# Editing an antibody Fv against a DUF2521 family protein

The target is a DUF2521 family protein from Bacillaceae, or possibly one domain of it: MGIVISLEPHRIQKEWKEEKRLLQDLDVREVKATAEKVFTPVFHRFEFPYSFLEEACMDLALEAFLSGGKFSRYVENRALPFTFQLQAGAAAGGIAEELYEFMQCWVEDDPGCYYKEMKEAVDSFIMYWWKRGLETGVRKQSTDFRKR

The starting heavy and light chains, each numbered sequentially: VH: QVQLQQSDAELVKPGASVKISCKASGYNFTDLNMHWAKQKPEQGLEWIGYIDPETGRTKYNEKFKGKATLTADKSSSTAYMQLNSLTSEDSAVYFCKRGGLRHWGQGTTLTVSS VL: DIQMTQSPASLSVSVGETVTITCRASENVRYNLAWYQQKQGKSPQLLVYAVSKLKDGVPSRFSGSGSGTQYSLKINSLQSEDFGSYYCQHFLRLPYTFGGGTRLEIK

Modelled complex:
């Protein structure tokens, strides 16, 4: 792990506290294992102990998890309303695009036959962690509601 | 052997538009995004934006919204950048660059002269 | 926008010297940093990506390093073919800005 997540410490103390609560349920070992499982078949040179690919995957999974968790406040009857589904798709898609752009560099070191598989792997990996964040946020929201 | 062949240098008058092409070969054109960059003489590089040739989706540096329009033609494996309302500030070398950072076109010099 | 500040802007050095070029980002860009070399009249060419990973075929006298907001490209035992301009670029989030460049000239 060694990459510091860029947060806005000056924004809103409330948002920082919410992110901290969400992160309590995130197991970085699981994120690392998931990344290895998803991406090892795609890249010949993917080696987690020495690879910035692993760090990129970890960081963007974390970002996806937090992004999904932030959308939990809009969940009604266990689903996002349609108007927030578009925003959610854009948020998750942006994170996936960042990882996709980064990984294109690594595809050039490993000739060409994996582009489609790479894009599919990136999309599924980011969506998985985004959904995990959403689910975690909903659970914590339900707990907070009961205490009121 | 990936090649990105850009169109020839252009000399144009202020207020005109120009369309610079970037023909790709040696890979499947729709697999990777196509980026564009600007380099003014004796100045650094500026990232303009990219296009996903499969979907036509674009992203732009805010500085270039309204100035640059990126398109792609799958049938000819060619990406295009149109520059509008040209001024002397648009005089530069423009590069296309395939996703993955390694492959650049040879550059197209644009001179806007009054 | 993430600003990339590159130094020095130019440098006169002799063959055989060791050179360090630095790039400071306005925020932590993590692993999302590349270095390019540009010979006069040519397009930029990738040297280093992911901060420290050399592109295949780049001589081992080049090395990249850094973390947080500070990144460096080091050239050991400079060769005559190493003169030209060098740029960093980040890929953390749009727009993918470049550093201002460093021109290496023969002393």
């Amino acid at each position: 792990m060694g990459i510091v997540i860029s947060l806005e410490p000056h924004r809103i103390q409330k948002e920082w506290k919410e992110e901290k609560r969400l992160l309590q349920d995130l197991d970085v070992r699981e994120v690392k294992a998931t990344a290895e499982k998803v991406f090892t078949p795609v890249f010949h040179r993917f080696e987690f102990p020495y690879s910035f690919l692993e760090e990129a995957c970890m960081d963007l999974a974390l970002e996806a998890f937090l992004s999904g968790g932030k959308f939990s406040r809009y969940v009604e009857n266990r689903a996002l309303p349609f108007t927030f589904q578009l925003q959610a798709g854009a948020a998750a898609g942006g994170i996936a695009e960042e990882l996709y752009e980064f990984m294109q560099c690594w595809v050039e070191d490993d000739p060409g036959c994996y582009y489609k598989e790479m894009k599919e792997a990136v999309d599924s990996f980011i969506m998985y962690w985004w959904k995990r964040g959403l689910e975690t946020g909903v659970r914590k929201q339900s707990t907070d509601f009961r205490k009121r | 052997q990936v090649q990105l062949q850009q169109s020839d240098a252009e000399l144009v008058k202020p207020g005109a538009s120009v369309k610079i092409s970037c023909k790709a070969s040696g890979y499947n054109f729709t697999d990777l995004n196509m980026h564009w960059a600007k380099q003014k003489p004796e100045q650094g590089l500026e990232w303009i934006g990219y296009i996903d040739p499969e979907t036509g989706r674009t992203k732009y540096n805010e500085k270039f919204k309204g100035k640059a329009t990126l398109t792609a033609d799958k049938s000819s494996s060619t990406a295009y950048m149109q520059l509008n309302s040209l001024t002397s500030e648009d005089s530069a070398v423009y590069f296309c660059k395939r996703g993955g950072l390694r492959h650049w076109g040879q550059g197209t010099t644009l001179t806007v002269s009054s | 926008d993430i600003q990339m500040t590159q130094s020095p802007a130019s440098l006169s050095v002799s063959v055989g010297e060791t050179v360090t070029i630095t790039c400071r980002a306005s925020e932590n860009v993590r692993y999302n940093l590349a270095w390019y070399q540009q010979k006069q009249g040519k397009s930029p060419q990738l040297l280093v990506y992911a901060v420290s990973k050399l592109k295949d075929g780049v001589p081992s006298r080049f090395s990249g390093s850094g973390s947080g907001t500070q990144y460096s490209l080091k050239i050991n035992s400079l060769q005559s073919e190493d003169f030209g301009s060098y740029y960093c670029q980040h890929f953390l989030r749009l727009p993918y800005t470049f550093g201002g460049g460093t021109r290496l000239e023969i002393k």

All structures and binding effects here are model predictions, and experiments might show something different.

## Heavy D31Y

Heavy Asp31, in CDR-H1, rests against target Tyr115 and hydrogen-bonds through backbone to target Tyr100. Does the D31Y variant hold the target more tightly?

Seemingly not; its predicted grip loosens. The tyrosine keeps those contacts and reaches target Gly112 and Lys116, but the pose shifts, perhaps to accommodate the ring. The starting sequence remains the working design.

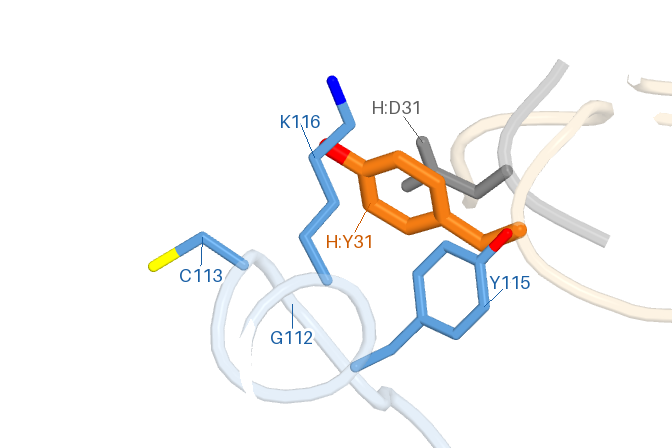
Heavy D31Y near target Gly112, Tyr115 and Lys116, with the old side chain gray, the new one orange and target residues blue. These views use one predicted model apiece and draw its polar contacts as dashes; the text goes by what most predictions agree on, which may be fewer bonds.

## Light Y96N

Light Tyr96, in CDR-L3, lies against target Glu101. Might the Y96N variant be expected to bind more poorly?

No; binding should be similar. Asparagine makes no lasting contact, which suggests that the ring's packing is dispensable at this stage. With nothing gained, tyrosine stays.

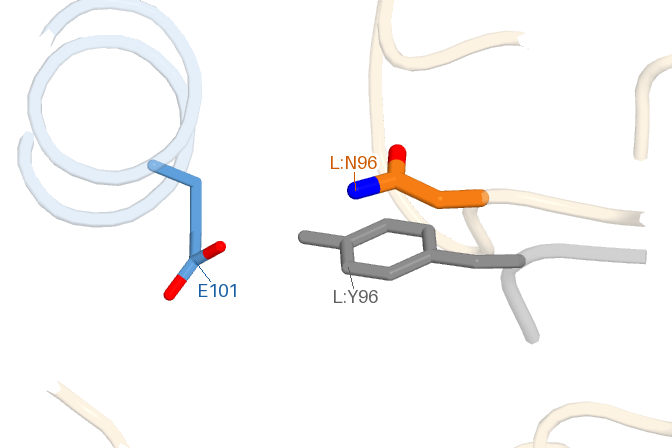
Light Y96N beside target Glu101.

## Heavy G99S with light D56N

Heavy Gly99, in CDR-H3, only grazes target Gln104 and Glu108, while light Asp56, in CDR-L2, has no stable contact. Is the variant with G99S and D56N worth pursuing?

No, it is predicted to bind far worse, and no reliable pose emerges. A side chain at heavy 99 may crowd the interface, but either edit could be responsible.

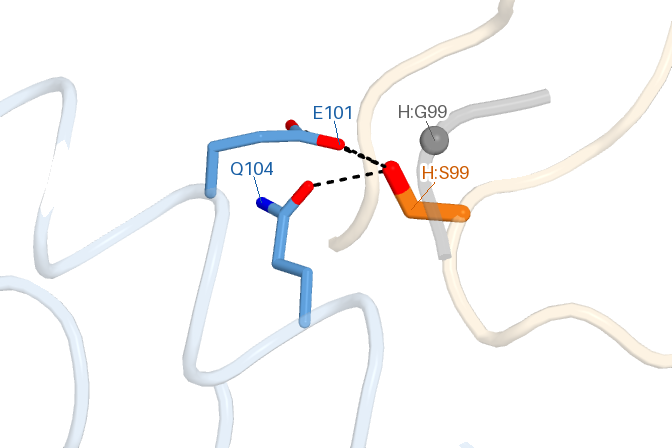
Heavy G99S near target Glu101 and Gln104.

## Heavy L32F with heavy G99T

Heavy Leu32, in CDR-H1, packs against target Gln104 and Tyr115, and heavy Gly99 skims the target nearby. How do L32F and G99T together alter recognition?

Predicted recognition worsens, and the pose is uncertain. Both edits add bulk near target Gln104, where room may be scarce, though their effects cannot be separated.

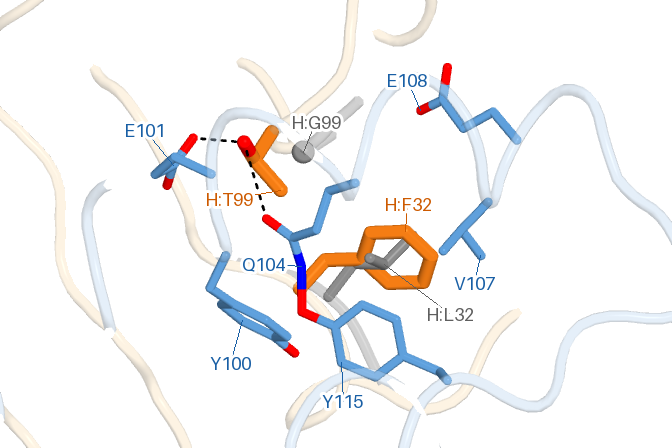
Heavy L32F and G99T among target Tyr100, Gln104, Glu108 and Tyr115.

## Light D56S

Light Asp56 makes no persistent contact with the target. Is D56S expected to enhance or reduce affinity?

It is expected to reduce it, and the variant has no dependable pose. The contacts do not explain this. Since replacing this aspartate alone can hurt, the earlier paired loss cannot simply be blamed on heavy G99S.

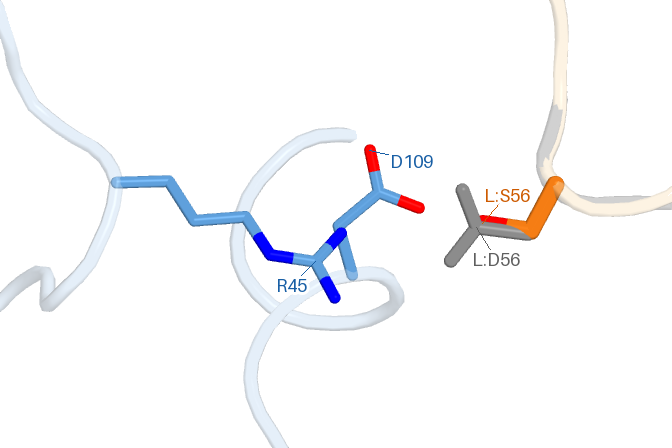
Light D56S laid onto the earlier design's pose, with target Arg45 and Asp109.

## Light Y96L

Back to light Tyr96, with its ring against target Glu101. In short, what is the expected effect of Y96L?

It is expected to diminish binding, and the pose is in doubt. Asparagine was tolerated, so losing the ring cannot be the whole explanation. The target's carboxylate may prefer a neighbour that can donate a hydrogen bond, which leucine's side chain cannot.

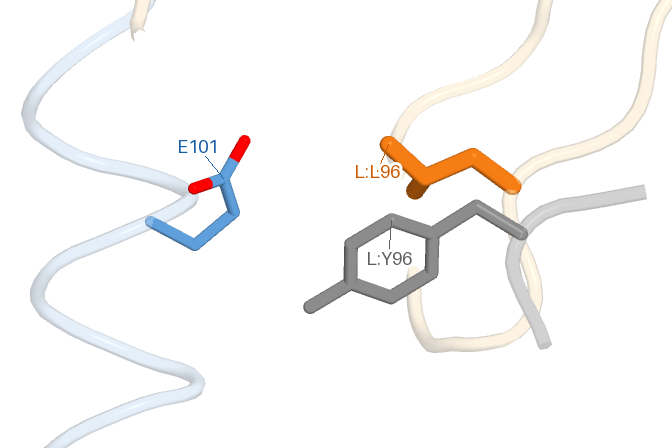
Light Y96L beside target Glu101.

## Light F91H

Light Phe91, in CDR-L3, has no regular partner on the target. Does the F91H variant hold on more tightly?

Seemingly yes; predicted binding improves. Histidine packs against target Cys105 and Trp106. Light Tyr31 gains contact with that tryptophan as light Tyr49 loses it, and light Tyr96 now hydrogen-bonds to target Glu101. A smaller, more polar ring may let the neighbouring residues settle better. F91H enters the working design.

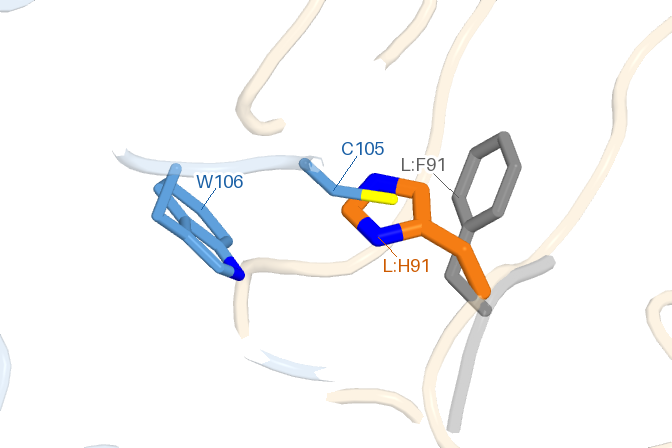
Light F91H with target Cys105 and Trp106, the old binder laid onto the new pose.

## Heavy D52E

Heavy Asp52, in CDR-H2, forms a salt bridge with target Lys119 and packs against target Glu97 despite their like charges. Might the D52E variant bind more poorly?

Yes, much poorer binding is expected. Glutamate stays near Glu97 but loses the salt bridge. Heavy Glu54 also loses its bridge to Lys119, and light Tyr31 leaves target Trp106. The extra methylene probably misplaces the charge, keeping the repulsion without the attraction.

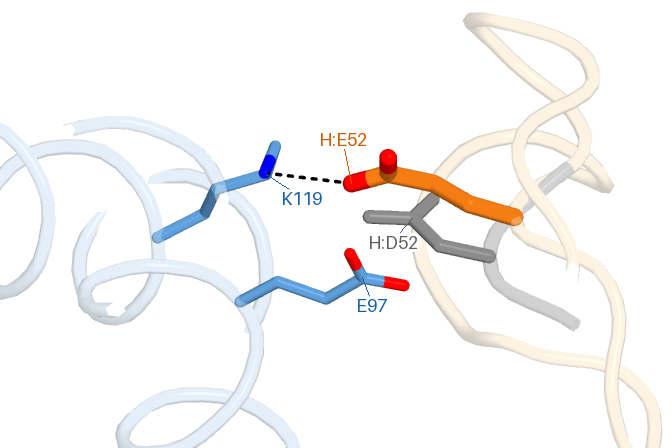
Heavy D52E with target Glu97 and Lys119.

## Light R93Y

Light Arg93, in CDR-L3, has no consistent contact with the target. Is the R93Y variant worth pursuing?

Yes, it is predicted to bind better. The tyrosine shows no consistent contact in this comparison either, so the contacts leave the gain unexplained. R93Y joins F91H in the working design.

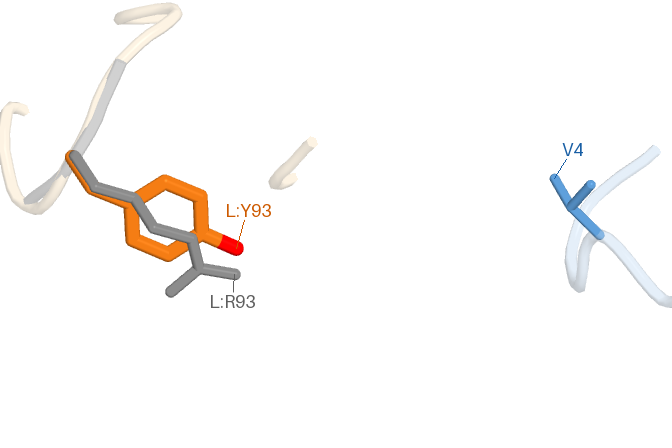
Light R93Y near target Val4.

## Heavy N33D with heavy L101A

Heavy Asn33, in CDR-H1, hydrogen-bonds to target Glu97 and Glu101 and meets target Gln104 through packing and a backbone bond. Heavy Leu101, in CDR-H3, packs against target Cys105 and has a backbone bond to target Glu108. How do N33D and L101A alter recognition?

Predicted recognition worsens sharply. The aspartate brings negative charge near Glu97, and the alanine scarcely reaches Cys105. The pose shifts, and despite new contacts elsewhere, heavy His35 and Tyr50 both lose target Glu101. Repulsion and lost packing are plausible causes, in unknown shares.

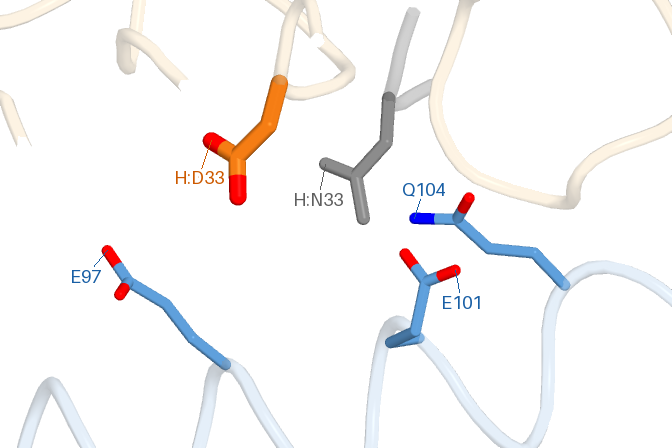
Heavy N33D with target Glu97, Glu101 and Gln104.

## Heavy R57N

Heavy Arg57, in CDR-H2, lies along target Gly93 and Glu97. Is R57N expected to enhance or reduce affinity?

It is expected to reduce it greatly. Asparagine makes no lasting contact, the pose moves, and heavy Asn33 and Asp52 lose their contacts with Glu97. Glycine leaves a helix surface open for packing, and asparagine is probably too short to cover it.

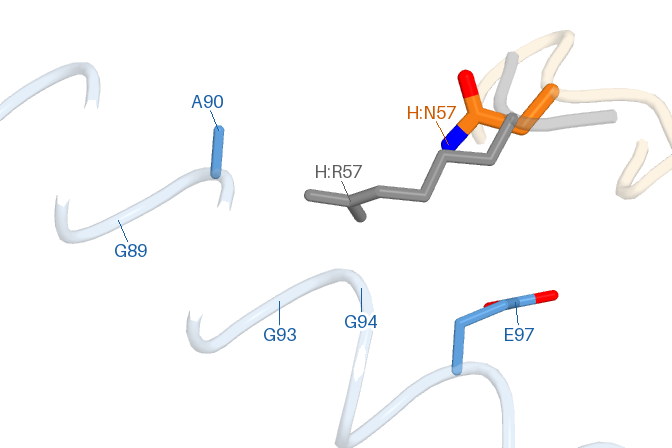
Heavy R57N near target Gly93, Gly94 and Glu97.

## Heavy L101T

Heavy Leu101 covers target Cys105 and makes a backbone bond to target Glu108. Briefly, what should L101T do to binding?

It should diminish it. Threonine, like alanine earlier, only brushes Cys105, and the backbone bond is gone. This site seems to need leucine's hydrophobic reach.

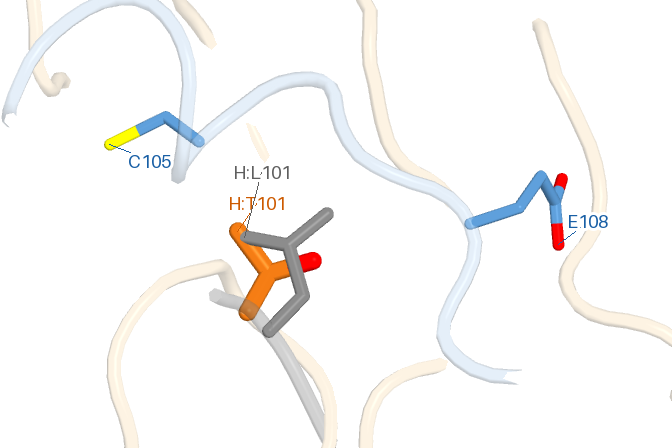
Heavy L101T with target Cys105 and Glu108.

## Heavy R57Y with light N32T

Heavy Arg57 packs along target Gly93 and Glu97, while light Asn32, in CDR-L1, touches and hydrogen-bonds to target Trp106. Does the variant with R57Y and N32T hold on more tightly?

Seemingly yes; its predicted grip strengthens. The tyrosine lies on target Gly94 and Glu97, and the threonine keeps the Trp106 packing without the hydrogen bond. Heavy Thr55 bonds to Glu97 as heavy Asn33 and Tyr50 release it, and heavy Leu101 gains contact with Trp106 as light Tyr31 loses it.

A flat ring plausibly suits the open helix surface, but neither edit can take the credit alone. Both enter the working design.

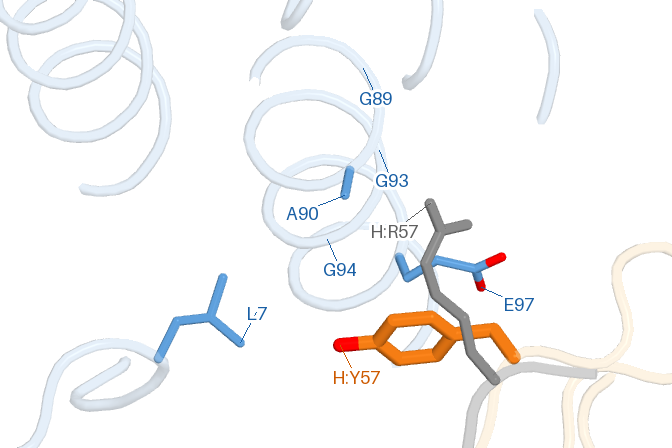
Heavy R57Y near target Gly93, Gly94 and Glu97.

## Heavy Y57N

Heavy Tyr57 now covers target Gly94 and Glu97. Might the Y57N variant bind more poorly?

Yes, far poorer binding is expected. Asparagine again finds no stable contact, heavy Thr55 loses its bond to Glu97, and light His91 loses target Trp106. Arginine and tyrosine both outperform asparagine here, which suggests that reach matters more than positive charge.

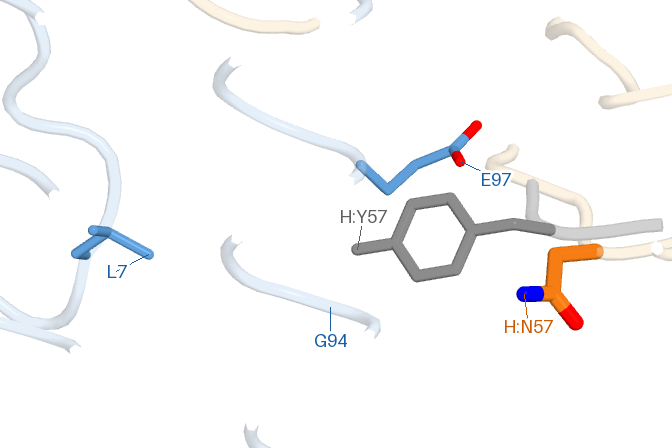
Heavy Y57N near target Leu7, Gly94 and Glu97.

## Heavy D31E

Heavy Asp31 still has its backbone bond to target Tyr100 and its packing against target Tyr115. Is the D31E variant worth pursuing?

Not for binding, which is predicted to stay about the same. Glutamate keeps both contacts. A backbone bond can survive a change of side chain, and a flexible acid seems easier to fit here than tyrosine's ring. Aspartate stays.

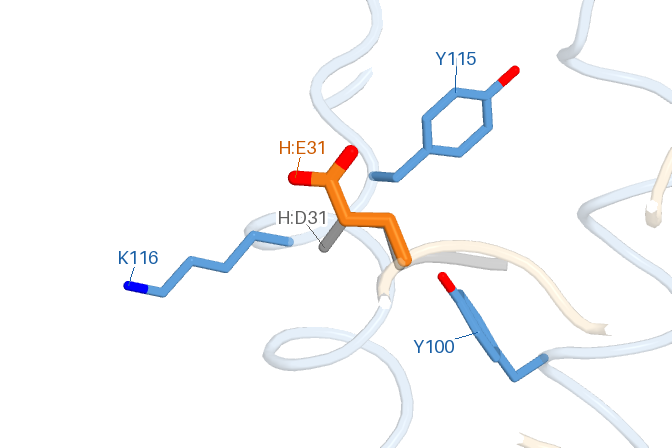
Heavy D31E near target Tyr100, Tyr115 and Lys116.

## The final design

The best design carries heavy R57Y and light N32T, F91H and R93Y: VH: QVQLQQSDAELVKPGASVKISCKASGYNFTDLNMHWAKQKPEQGLEWIGYIDPETGYTKYNEKFKGKATLTADKSSSTAYMQLNSLTSEDSAVYFCKRGGLRHWGQGTTLTVSS VL: DIQMTQSPASLSVSVGETVTITCRASENVRYTLAWYQQKQGKSPQLLVYAVSKLKDGVPSRFSGSGSGTQYSLKINSLQSEDFGSYYCQHHLYLPYTFGGGTRLEIK

It is predicted to bind far better than the start, with a confidently modelled interface. In this complex, light Tyr93 does touch target Ile5, a possible clue to its benefit.

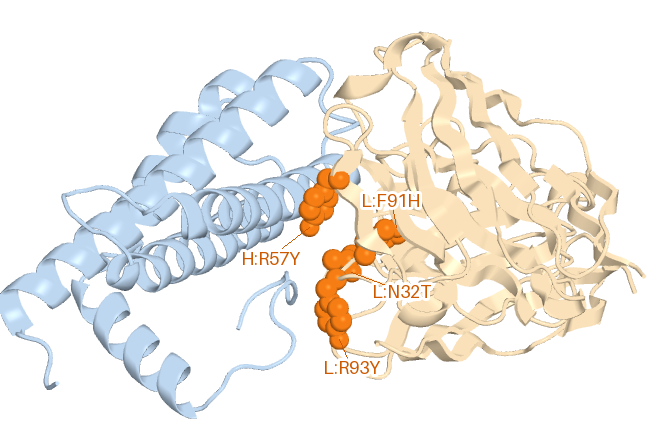
The final complex, with the target pale blue, the binder pale orange and the side chains that differ from the start as orange spheres.

## What this target wants

Around target Glu101, the predictions favor hydrogen-bond donors: heavy Asn33 and His35, and light Tyr96. Over target Cys105 and Trp106 they favor close packing from heavy Leu101 and a compact polar ring at light 91, alongside light Thr32. Target Gly94 and Glu97 suit a large side chain at heavy 57, and light 93 does better with tyrosine than arginine.

Charge needs careful placement. Heavy Asp52 and Glu54 pair with target Lys119, heavy Arg98 with target Glu108, and heavy Arg102 with target Glu108 and Asp109.

The predictions disfavor lengthening heavy Asp52, shortening heavy 57 or 101, tyrosine at heavy 31, leucine at light 96 and replacing light Asp56. Added bulk at heavy 32 or 99 and an acid at heavy 33 also look risky, though that evidence comes only from paired edits.